# Substitutions in a nanobody against a MerR-like DNA binding protein

The target was a MerR-like DNA binding protein from Hyphomicrobiales.

Target sequence: MKLTVTAVAHATGVPPALLMQWVSRGVVSYGEGDEPPAGQGIAAVFGRRRLTQVAITGALTRAGAMPGRAARLAFAFSDRENGVDEDGAFLRRTASELFSSRESFLVAAPTDPPVVVGVPPGTAHSRIVAAACNWTNPPGTLVLHLDPIVLAAFSRAASLH

Starting nanobody, numbered sequentially along the chain: QVQLVESGGGLVQAGGSLRLSCAASGFTVSGRIMHWYRQAPGKEREWVAAIGIKKGGTHYADSVKGRFTISRDNAKNTVYLQMNSLKPEDTAVYYCNVELVDPDGYDVDYWGQGTQVTVSS

Computed backbone of the complex, before any changes:
Amino acid sequence: MKLTVTAVAHATGVPPALLMQWVSRGVVSYGEGDEPPAGQGIAAVFGRRRLTQVAITGALTRAGAMPGRAARLAFAFSDRENGVDEDGAFLRRTASELFSSRESFLVAAPTDPPVVVGVPPGTAHSRIVAAACNWTNPPGTLVLHLDPIVLAAFSRAASLH
Amino acid sequence: QVQLVESGGGLVQAGGSLRLSCAASGFTVSGRIMHWYRQAPGKEREWVAAIGIKKGGTHYADSVKGRFTISRDNAKNTVYLQMNSLKPEDTAVYYCNVELVDPDGYDVDYWGQGTQVTVSS
Repeated sequence: MKLTVTAVAHATGVPPALLMQWVSRGVVSYGEGDEPPAGQGIAAVFGRRRLTQVAITGALTRAGAMPGRAARLAFAFSDRENGVDEDGAFLRRTASELFSSRESFLVAAPTDPPVVVGVPPGTAHSRIVAAACNWTNPPGTLVLHLDPIVLAAFSRAASLH
Repeated sequence: QVQLVESGGGLVQAGGSLRLSCAASGFTVSGRIMHWYRQAPGKEREWVAAIGIKKGGTHYADSVKGRFTISRDNAKNTVYLQMNSLKPEDTAVYYCNVELVDPDGYDVDYWGQGTQVTVSS
């Protein structure tokens, strides 16, 4: 998957100027699958990992999160391969991929790394939080349902062809 | 301050066994996904095994599944890798790893110094 700034902006609902500001300020950094601009006037190319990071960052900032924190939280899904099930058991995942038979959630306690949690459909929210937290649910724990955000981004990106 | 110290490596004949230990300080192993990685000379570091949080289970790379077992002793704050039916291809420096949030809020990997495992044919 190879996307322009305009394509990523369309797919995620993040305005192109804001996306480029995030890149220029290091809120979102180039990584695997991306092609930084080769020189002045040569456009950057973004891969699947950046698309999902920007989509989740956009969703979190629309919900009031600061962009730097939003992008760091999103990174756990876009670029990392750790996940857990409803009992805290390790689920190996592929970066930027939703679980195929489970619903995917991002869970972030204030002091812990964010965790991608895969749960059977209909799993109670209390179990989703407990799966990711260190035996407690500290105040300020964020829970984000990833499926609708990520599926919408991929669907919109695919519709550009 | 966070520290991971691996031990238990050595020289062993093919078909033999070793148990690696990773003693952790500065955080509690029961609350984190803990990993083992390995790096053979001239190759990139590769993932070997993980143990989940709470009652969490274990996961293994296909190349070690059925031969290696990751476990945890919460009282000793230590993670183990039991390696059975060792092959020359398992020769590598073995590292334990944890992802924690640094003081600036970034997810950061912490690594031990590594322990050498050498399997002779």

Every structure and binding outcome described here came from computation, not from measurement.

1. The first variant was A50Q/K54L, both in CDR2. Ala50 had rested against target Phe90, while Lys54 had touched target Trp135 and hydrogen-bonded to the backbone of target Ala130. The predicted outcome was a less stable complex, so the starting design remained the baseline. The variant could not be placed reliably on the target. Glutamine may have crowded Phe90, and a leucine side chain cannot hydrogen-bond, but neither effect was isolated.

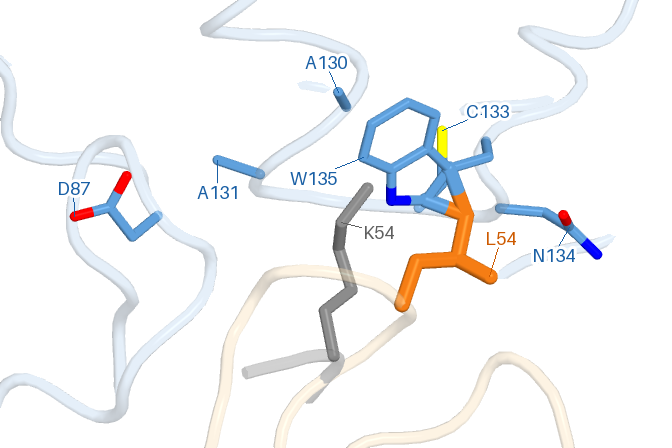
K54L near target Ala130, Asn134 and Trp135, with the old side chain in gray, the new one in orange and target residues in blue. In every panel, a dashed line is a polar contact in that particular model; the discussion ignores those that don't recur across predictions.

2. In G56P/D107V, Gly56 of CDR2 had only grazed target Asp87, Gly88 and Ala89, and Asp107 of CDR3 had lain against target Pro114. With these substitutions the complex was predicted to be more stable, and the variant became the baseline. Pro56 made no lasting contact, Val107 stayed on Pro114, and binder Lys54 gained packing and a backbone hydrogen bond with target Gly88. Valine plausibly suited the nonpolar proline ring better than a carboxylate did, though the change in CDR2 may also have contributed.

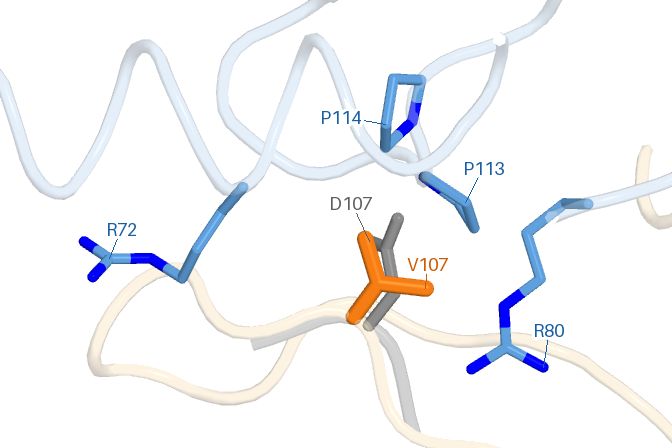
D107V with target Arg72, Arg80, Pro113 and Pro114.

3. A50G/Y106D removed the methyl group that met target Phe90 and the CDR3 aromatic ring that met target Arg72. The change was computed to be roughly neutral for binding and was not kept. Gly50 scarcely reached Phe90, whereas Asp106 packed against Arg72 and formed a salt bridge with it. The backbone of binder Val107 also gained a hydrogen bond to target Arg80. The new polar contacts may have offset the lost packing.

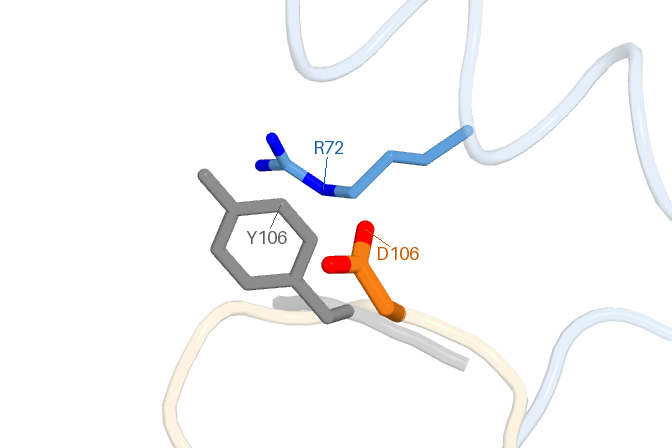
Y106D beside target Arg72.

4. P56G/D104N restored glycine in place of a proline with no steady partner, and neutralized Asp104 in CDR3, which had just brushed target Arg72. The prediction flagged a large affinity gain, and this became the baseline. Gly56 made a backbone-to-backbone hydrogen bond with target Asp87, and the Asn104 backbone bonded to Arg72. Binder Tyr106 reached target Phe75, and binder Ile53 packed against target Gly88 as binder Lys54 lost its contacts there. Both substituted residues bonded through the main chain, which suggested better seating of the loops, although their shares could not be separated.

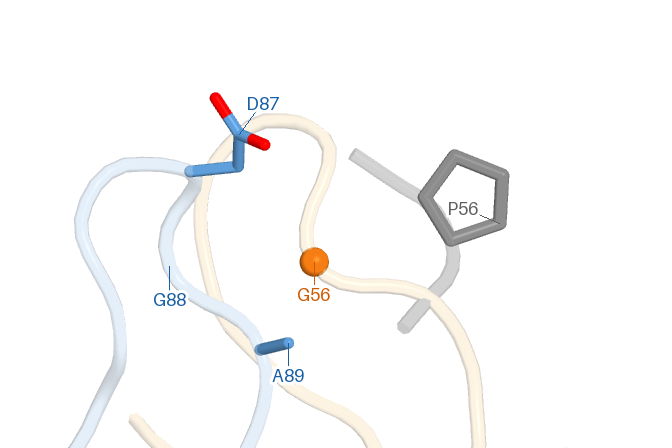
P56G near target Asp87, Gly88 and Ala89, with the old binder laid onto the new pose.

5. I53Y/K55T altered two CDR2 residues. Ile53 had packed against target Gly88 and shared a backbone hydrogen bond with it, while Lys55 had made only glancing contact with target Asp87. Predicted binding got much worse, and the baseline stood. Tyr53 touched target Val84 and Gly88 but lacked the hydrogen bond, and Thr55 remained peripheral. The larger ring may have pushed the two backbones out of alignment.

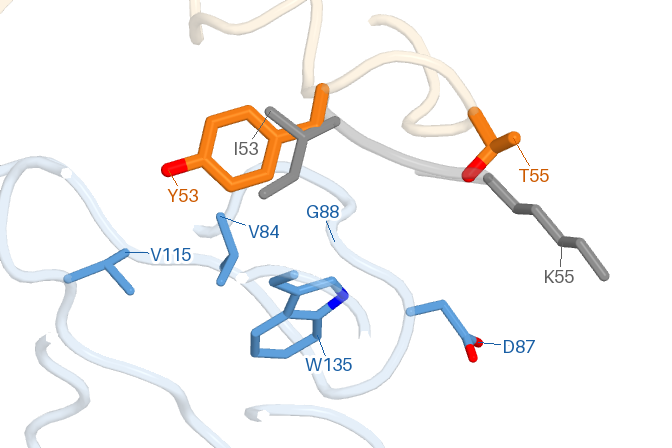
I53Y/K55T with target Val84, Asp87, Gly88, Val115 and Trp135.

6. I53W/N104D again replaced the isoleucine on target Gly88, and returned a negative charge to position 104, whose backbone had bonded to target Arg72. Modelled binding went down sharply, so neither substitution was retained. Both backbone hydrogen bonds survived, and Trp53 contacted target Gly88, Val115 and Trp135. The contacts therefore did not explain the loss. Strain from the bulky indole and a cost of the restored charge were both possible.

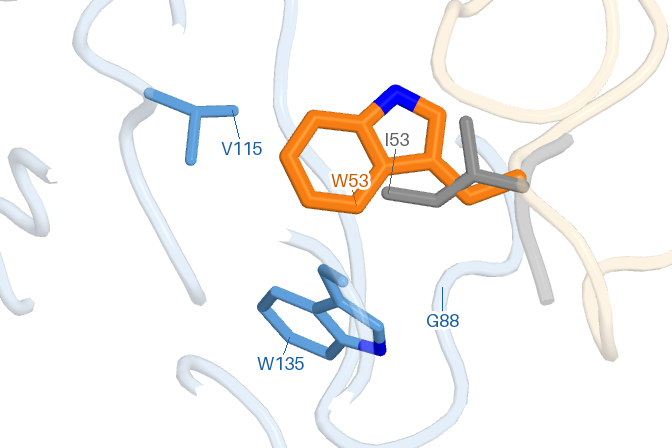
I53W among target Gly88, Val115 and Trp135.

7. In K54R/G56K, Lys54 had been loosely in reach of target Asp87, Ala131, Asn134 and Trp135, and Gly56 had bonded to the Asp87 backbone. The pair was predicted to destabilize the complex greatly and was dropped. Arg54 touched Trp135 and hydrogen-bonded to the backbones of target Asp87 and Ala130, but Lys56 held no steady contact. Binder Ile53 shifted its packing from target Gly88 to Val115, and binder Tyr106 left target Phe75. Since neither lysine nor proline at 56 bonded to Asp87, that bond may have depended on glycine's backbone freedom.

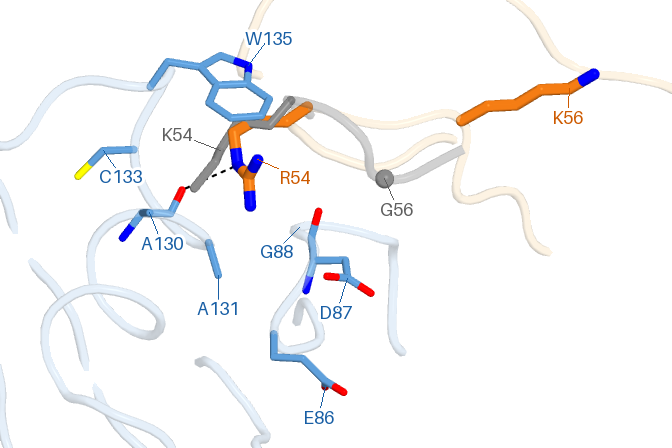
K54R/G56K with target Asp87, Gly88, Ala130 and Trp135.

8. L100G/V101L changed adjacent CDR3 residues facing target Pro113, which Leu100 had skimmed and Val101 had packed against. Once the binder acquired both, the computed complex was more stable, making this the baseline. Gly100 stayed marginal and Leu101 stayed on Pro113. Binder Ile53 and Glu99 lost packing against target Gly88 and Arg80, respectively, so the contacts offered no clear reason for the gain. A longer side chain beside a flexible glycine may have fitted the proline more comfortably.

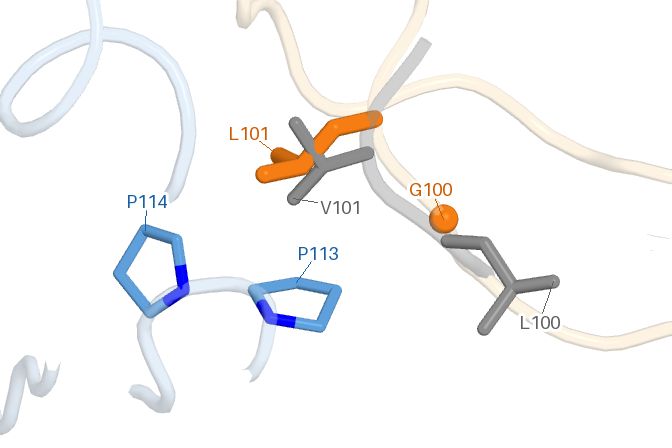
L100G/V101L beside target Pro113 and Pro114.

9. R32G/A50S removed a CDR1 arginine that had formed a salt bridge with target Asp112 and leaned on target Pro113, and added a hydroxyl to the alanine on target Phe90. The change hurt predicted binding badly and was not carried forward. No dependable binding geometry emerged. Loss of the arginine's charge and packing was a plausible cause, but serine beside a nonpolar ring could also have been costly.

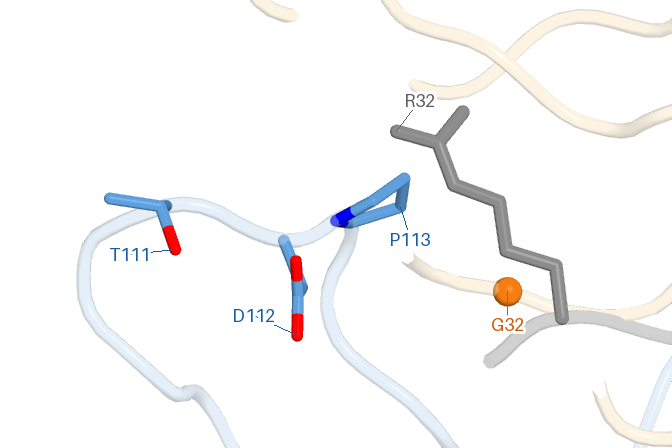
R32G with target Thr111, Asp112 and Pro113.

10. In G52W/D109K, Gly52 of CDR2 had lightly touched target Gly88, Ala89 and Phe90, and Asp109 of CDR3 had formed a salt bridge with target Arg80. The calculation pointed to a large affinity loss, leaving the baseline in place. The binder's position was too uncertain to assign contacts. Lysine would be expected to repel Arg80, and tryptophan may not have fitted where there had been no side chain.

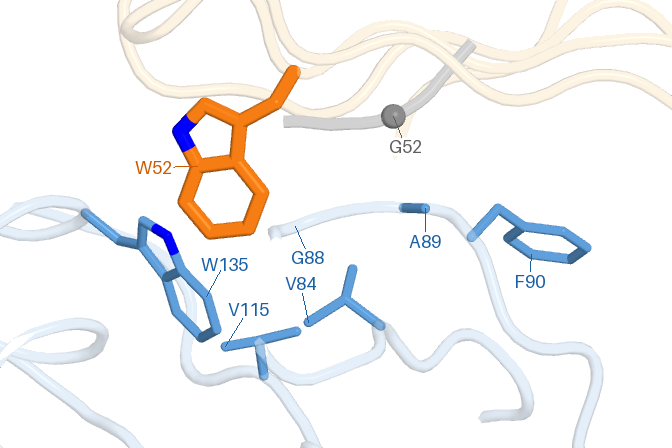
G52W near target Val84, Gly88, Ala89 and Phe90.

11. E99D/V107I made two conservative changes in CDR3. Glu99 had formed a salt bridge with target Arg80 and both packed against and hydrogen-bonded to target Asn82, while Val107 had touched target Arg80 and Pro114. For this pair, predicted binding got worse, and the baseline was retained. Asp99 kept both polar interactions but packed against target Pro113 instead of Asn82, and Ile107 added target Ala76 and Pro113 to its contacts. Nothing here clearly accounted for the loss, though the shorter acid or the larger hydrophobe may have strained the fit.

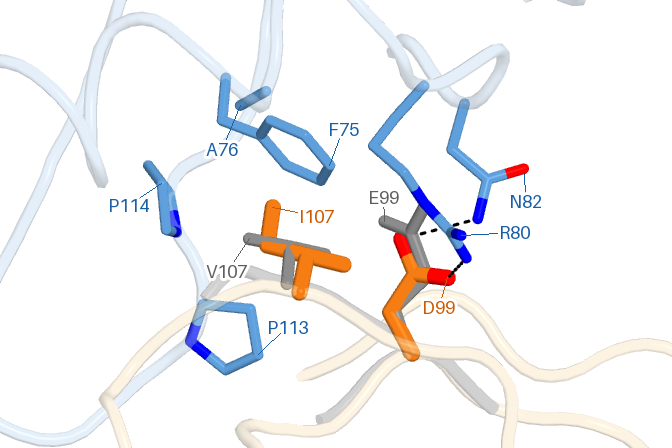
E99D/V107I with target Ala76, Arg80, Asn82, Pro113 and Pro114.

12. G57L/G105V replaced two loop glycines that had been at the edge of contact with target Ala89 and Arg72, respectively. Expected binding fell a long way, and the variant was set aside. Leu57 packed against Ala89, while Val105 found no consistent partner. Binder Ile53 picked up target Ala132, and binder Lys54 lost its packing against target Trp135. One or both glycines may have allowed a loop shape that larger residues disfavored.

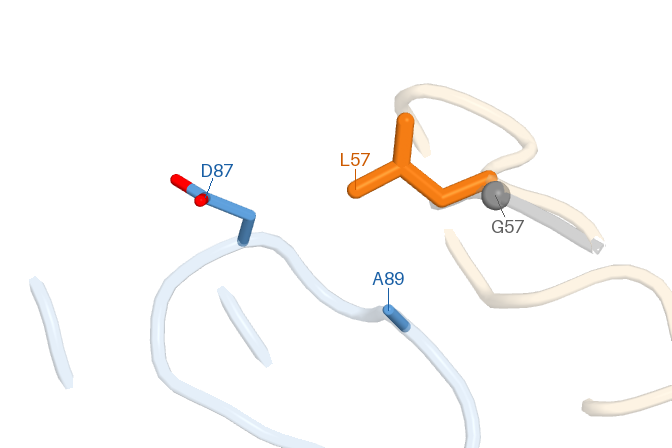
G57L beside target Asp87 and Ala89.

13. G52P/V107Y replaced the glycine bordering target Gly88, Ala89 and Phe90, and the valine lying against target Arg80 and Pro114. The computed result was a strongly destabilized complex, so the baseline did not change. There was no trustworthy pose to inspect. Proline could have distorted CDR2, or tyrosine could have been too large for its site. Both variants that replaced Gly52 had behaved this way, but each carried a second substitution.

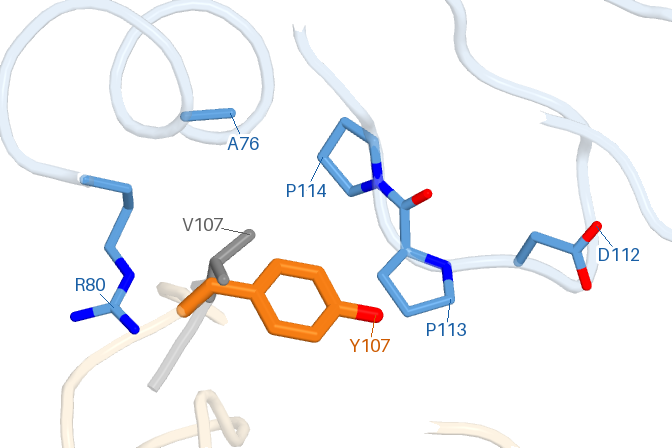
V107Y near target Ala76, Arg80, Pro113 and Pro114.

14. In R32Y/I53L, Arg32 had paired with target Asp112 and touched target Pro113. Ile53 had sat against target Val84 and Val115 while bonding to the target's Gly88 backbone. With both replaced, the complex was predicted to be less stable, and the variant was not kept. Tyr32 retained Pro113 without the salt bridge, and Leu53 retained Val84 and the backbone bond without Val115. The binder shifted, moving its Lys54 from target Trp135 to the Cys133 backbone and its Leu101 off Pro113. Its Glu99 traded packing against target Asn82 for Arg80 and approached the like-charged target Glu81. The cost was probably spread across this rearranged interface.

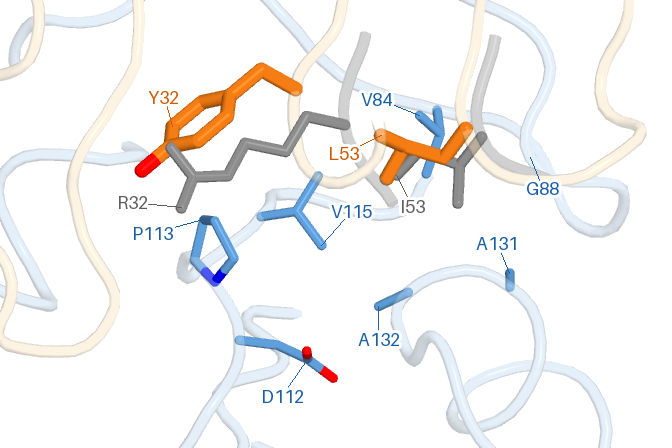
R32Y/I53L with target Val84, Gly88, Asp112, Pro113 and Val115.

15. I53S/G100L put a small polar residue in place of the isoleucine contacting target Val84, Val115 and Gly88, and restored leucine where glycine had grazed target Pro113. The change was modelled as severely hurting binding and was discarded. Ser53 lost those contacts and only skimmed target Ala131 and Asn134, while Leu100 stayed marginal. Binder Arg32, Lys54 and Tyr106 each lost a contact too, although binder Glu99 and Leu101 gained packing. Serine was probably too small and polar to hold CDR2 against the two valines.

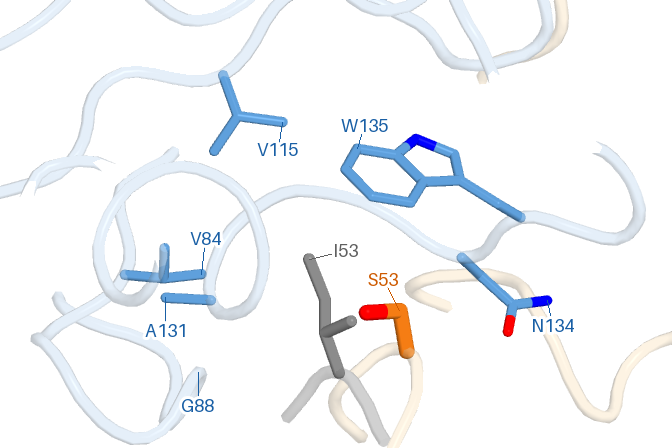
I53S with target Val84, Gly88, Val115, Ala131 and Asn134.

16. In K54I/Y106D, Lys54 had lain against target Trp135, and Tyr106 had packed against target Arg72 and Phe75 while hydrogen-bonding to the backbone of target Val27. Predicted binding went down, and the baseline held. Ile54 kept Trp135, but Asp106 kept only the Arg72 packing, without the salt bridge seen in variant 3. Binder Trp47 and Val107 lost packing against target Phe90 and Arg80, respectively, while binder Glu99 and Leu101 gained some. Tyrosine had more partners here than in the earlier baseline, which may have made it costlier to replace, though Ile54 could have shared the blame.

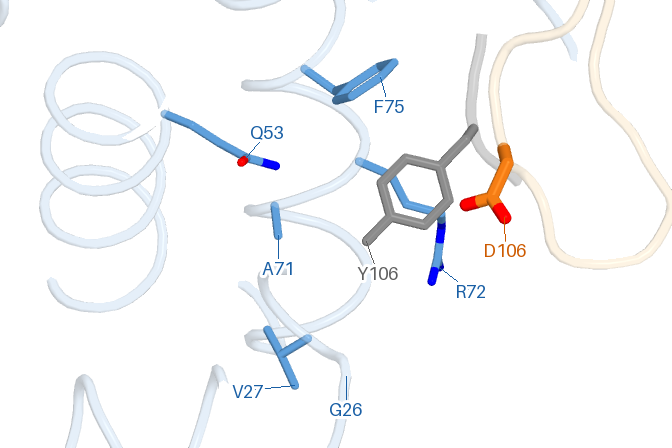
Y106D near target Val27, Arg72 and Phe75.

The best design overall was variant 8, which carried L100G/V101L/D104N/D107V relative to the start. It was predicted to bind far better than the starting nanobody, with a confidently modelled interface.

Final sequence: QVQLVESGGGLVQAGGSLRLSCAASGFTVSGRIMHWYRQAPGKEREWVAAIGIKKGGTHYADSVKGRFTISRDNAKNTVYLQMNSLKPEDTAVYYCNVEGLDPNGYVVDYWGQGTQVTVSS

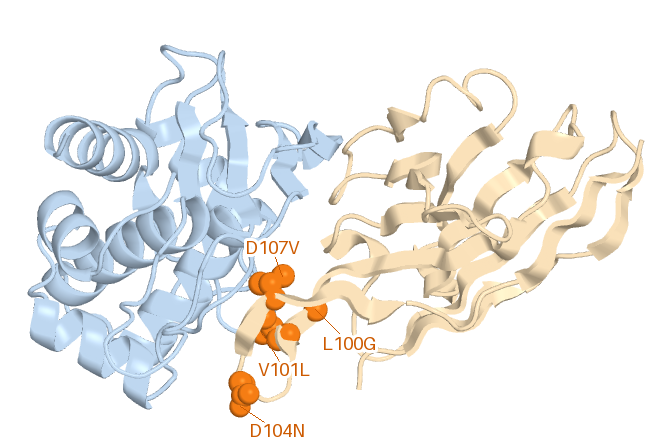
The whole final complex, with the target in pale blue, the binder in pale orange and the side chains that differ from the start as orange spheres.

The predictions favored a binder that surrounded target Phe90 with Ile33, His35, Trp47, Ala50 and His59, of which only Ala50 was varied. They also favored complementary charges, with binder Arg32 facing target Asp112, and binder Glu99 and Asp109 facing target Arg80. In CDR2, the preferred arrangement had a medium-sized, branched Ile53 against target Val84 and Val115, its backbone bonded to target Gly88, and binder Lys54 lying on target Trp135. In CDR3, it had aliphatic Leu101 and Val107 on target Pro113 and Pro114, a flexible Gly100, a neutral Asn104 by target Arg72, and an aromatic Tyr106 reaching target Arg72, Phe75 and Val27.

The predictions disfavored variants that removed or reversed the charges at binder positions 32 and 109, replaced Ile53 with an aromatic residue, serine or even leucine, put a polar side chain at 50, or filled in the glycines at 52, 57 and 105. Because substitutions always came in pairs, each of these single-position preferences remained an inference. Extra contacts from a larger side chain often came with weaker predicted binding, so the favored approach was modest hydrophobic adjustment that preserved the salt bridges and the fit of the loop backbones.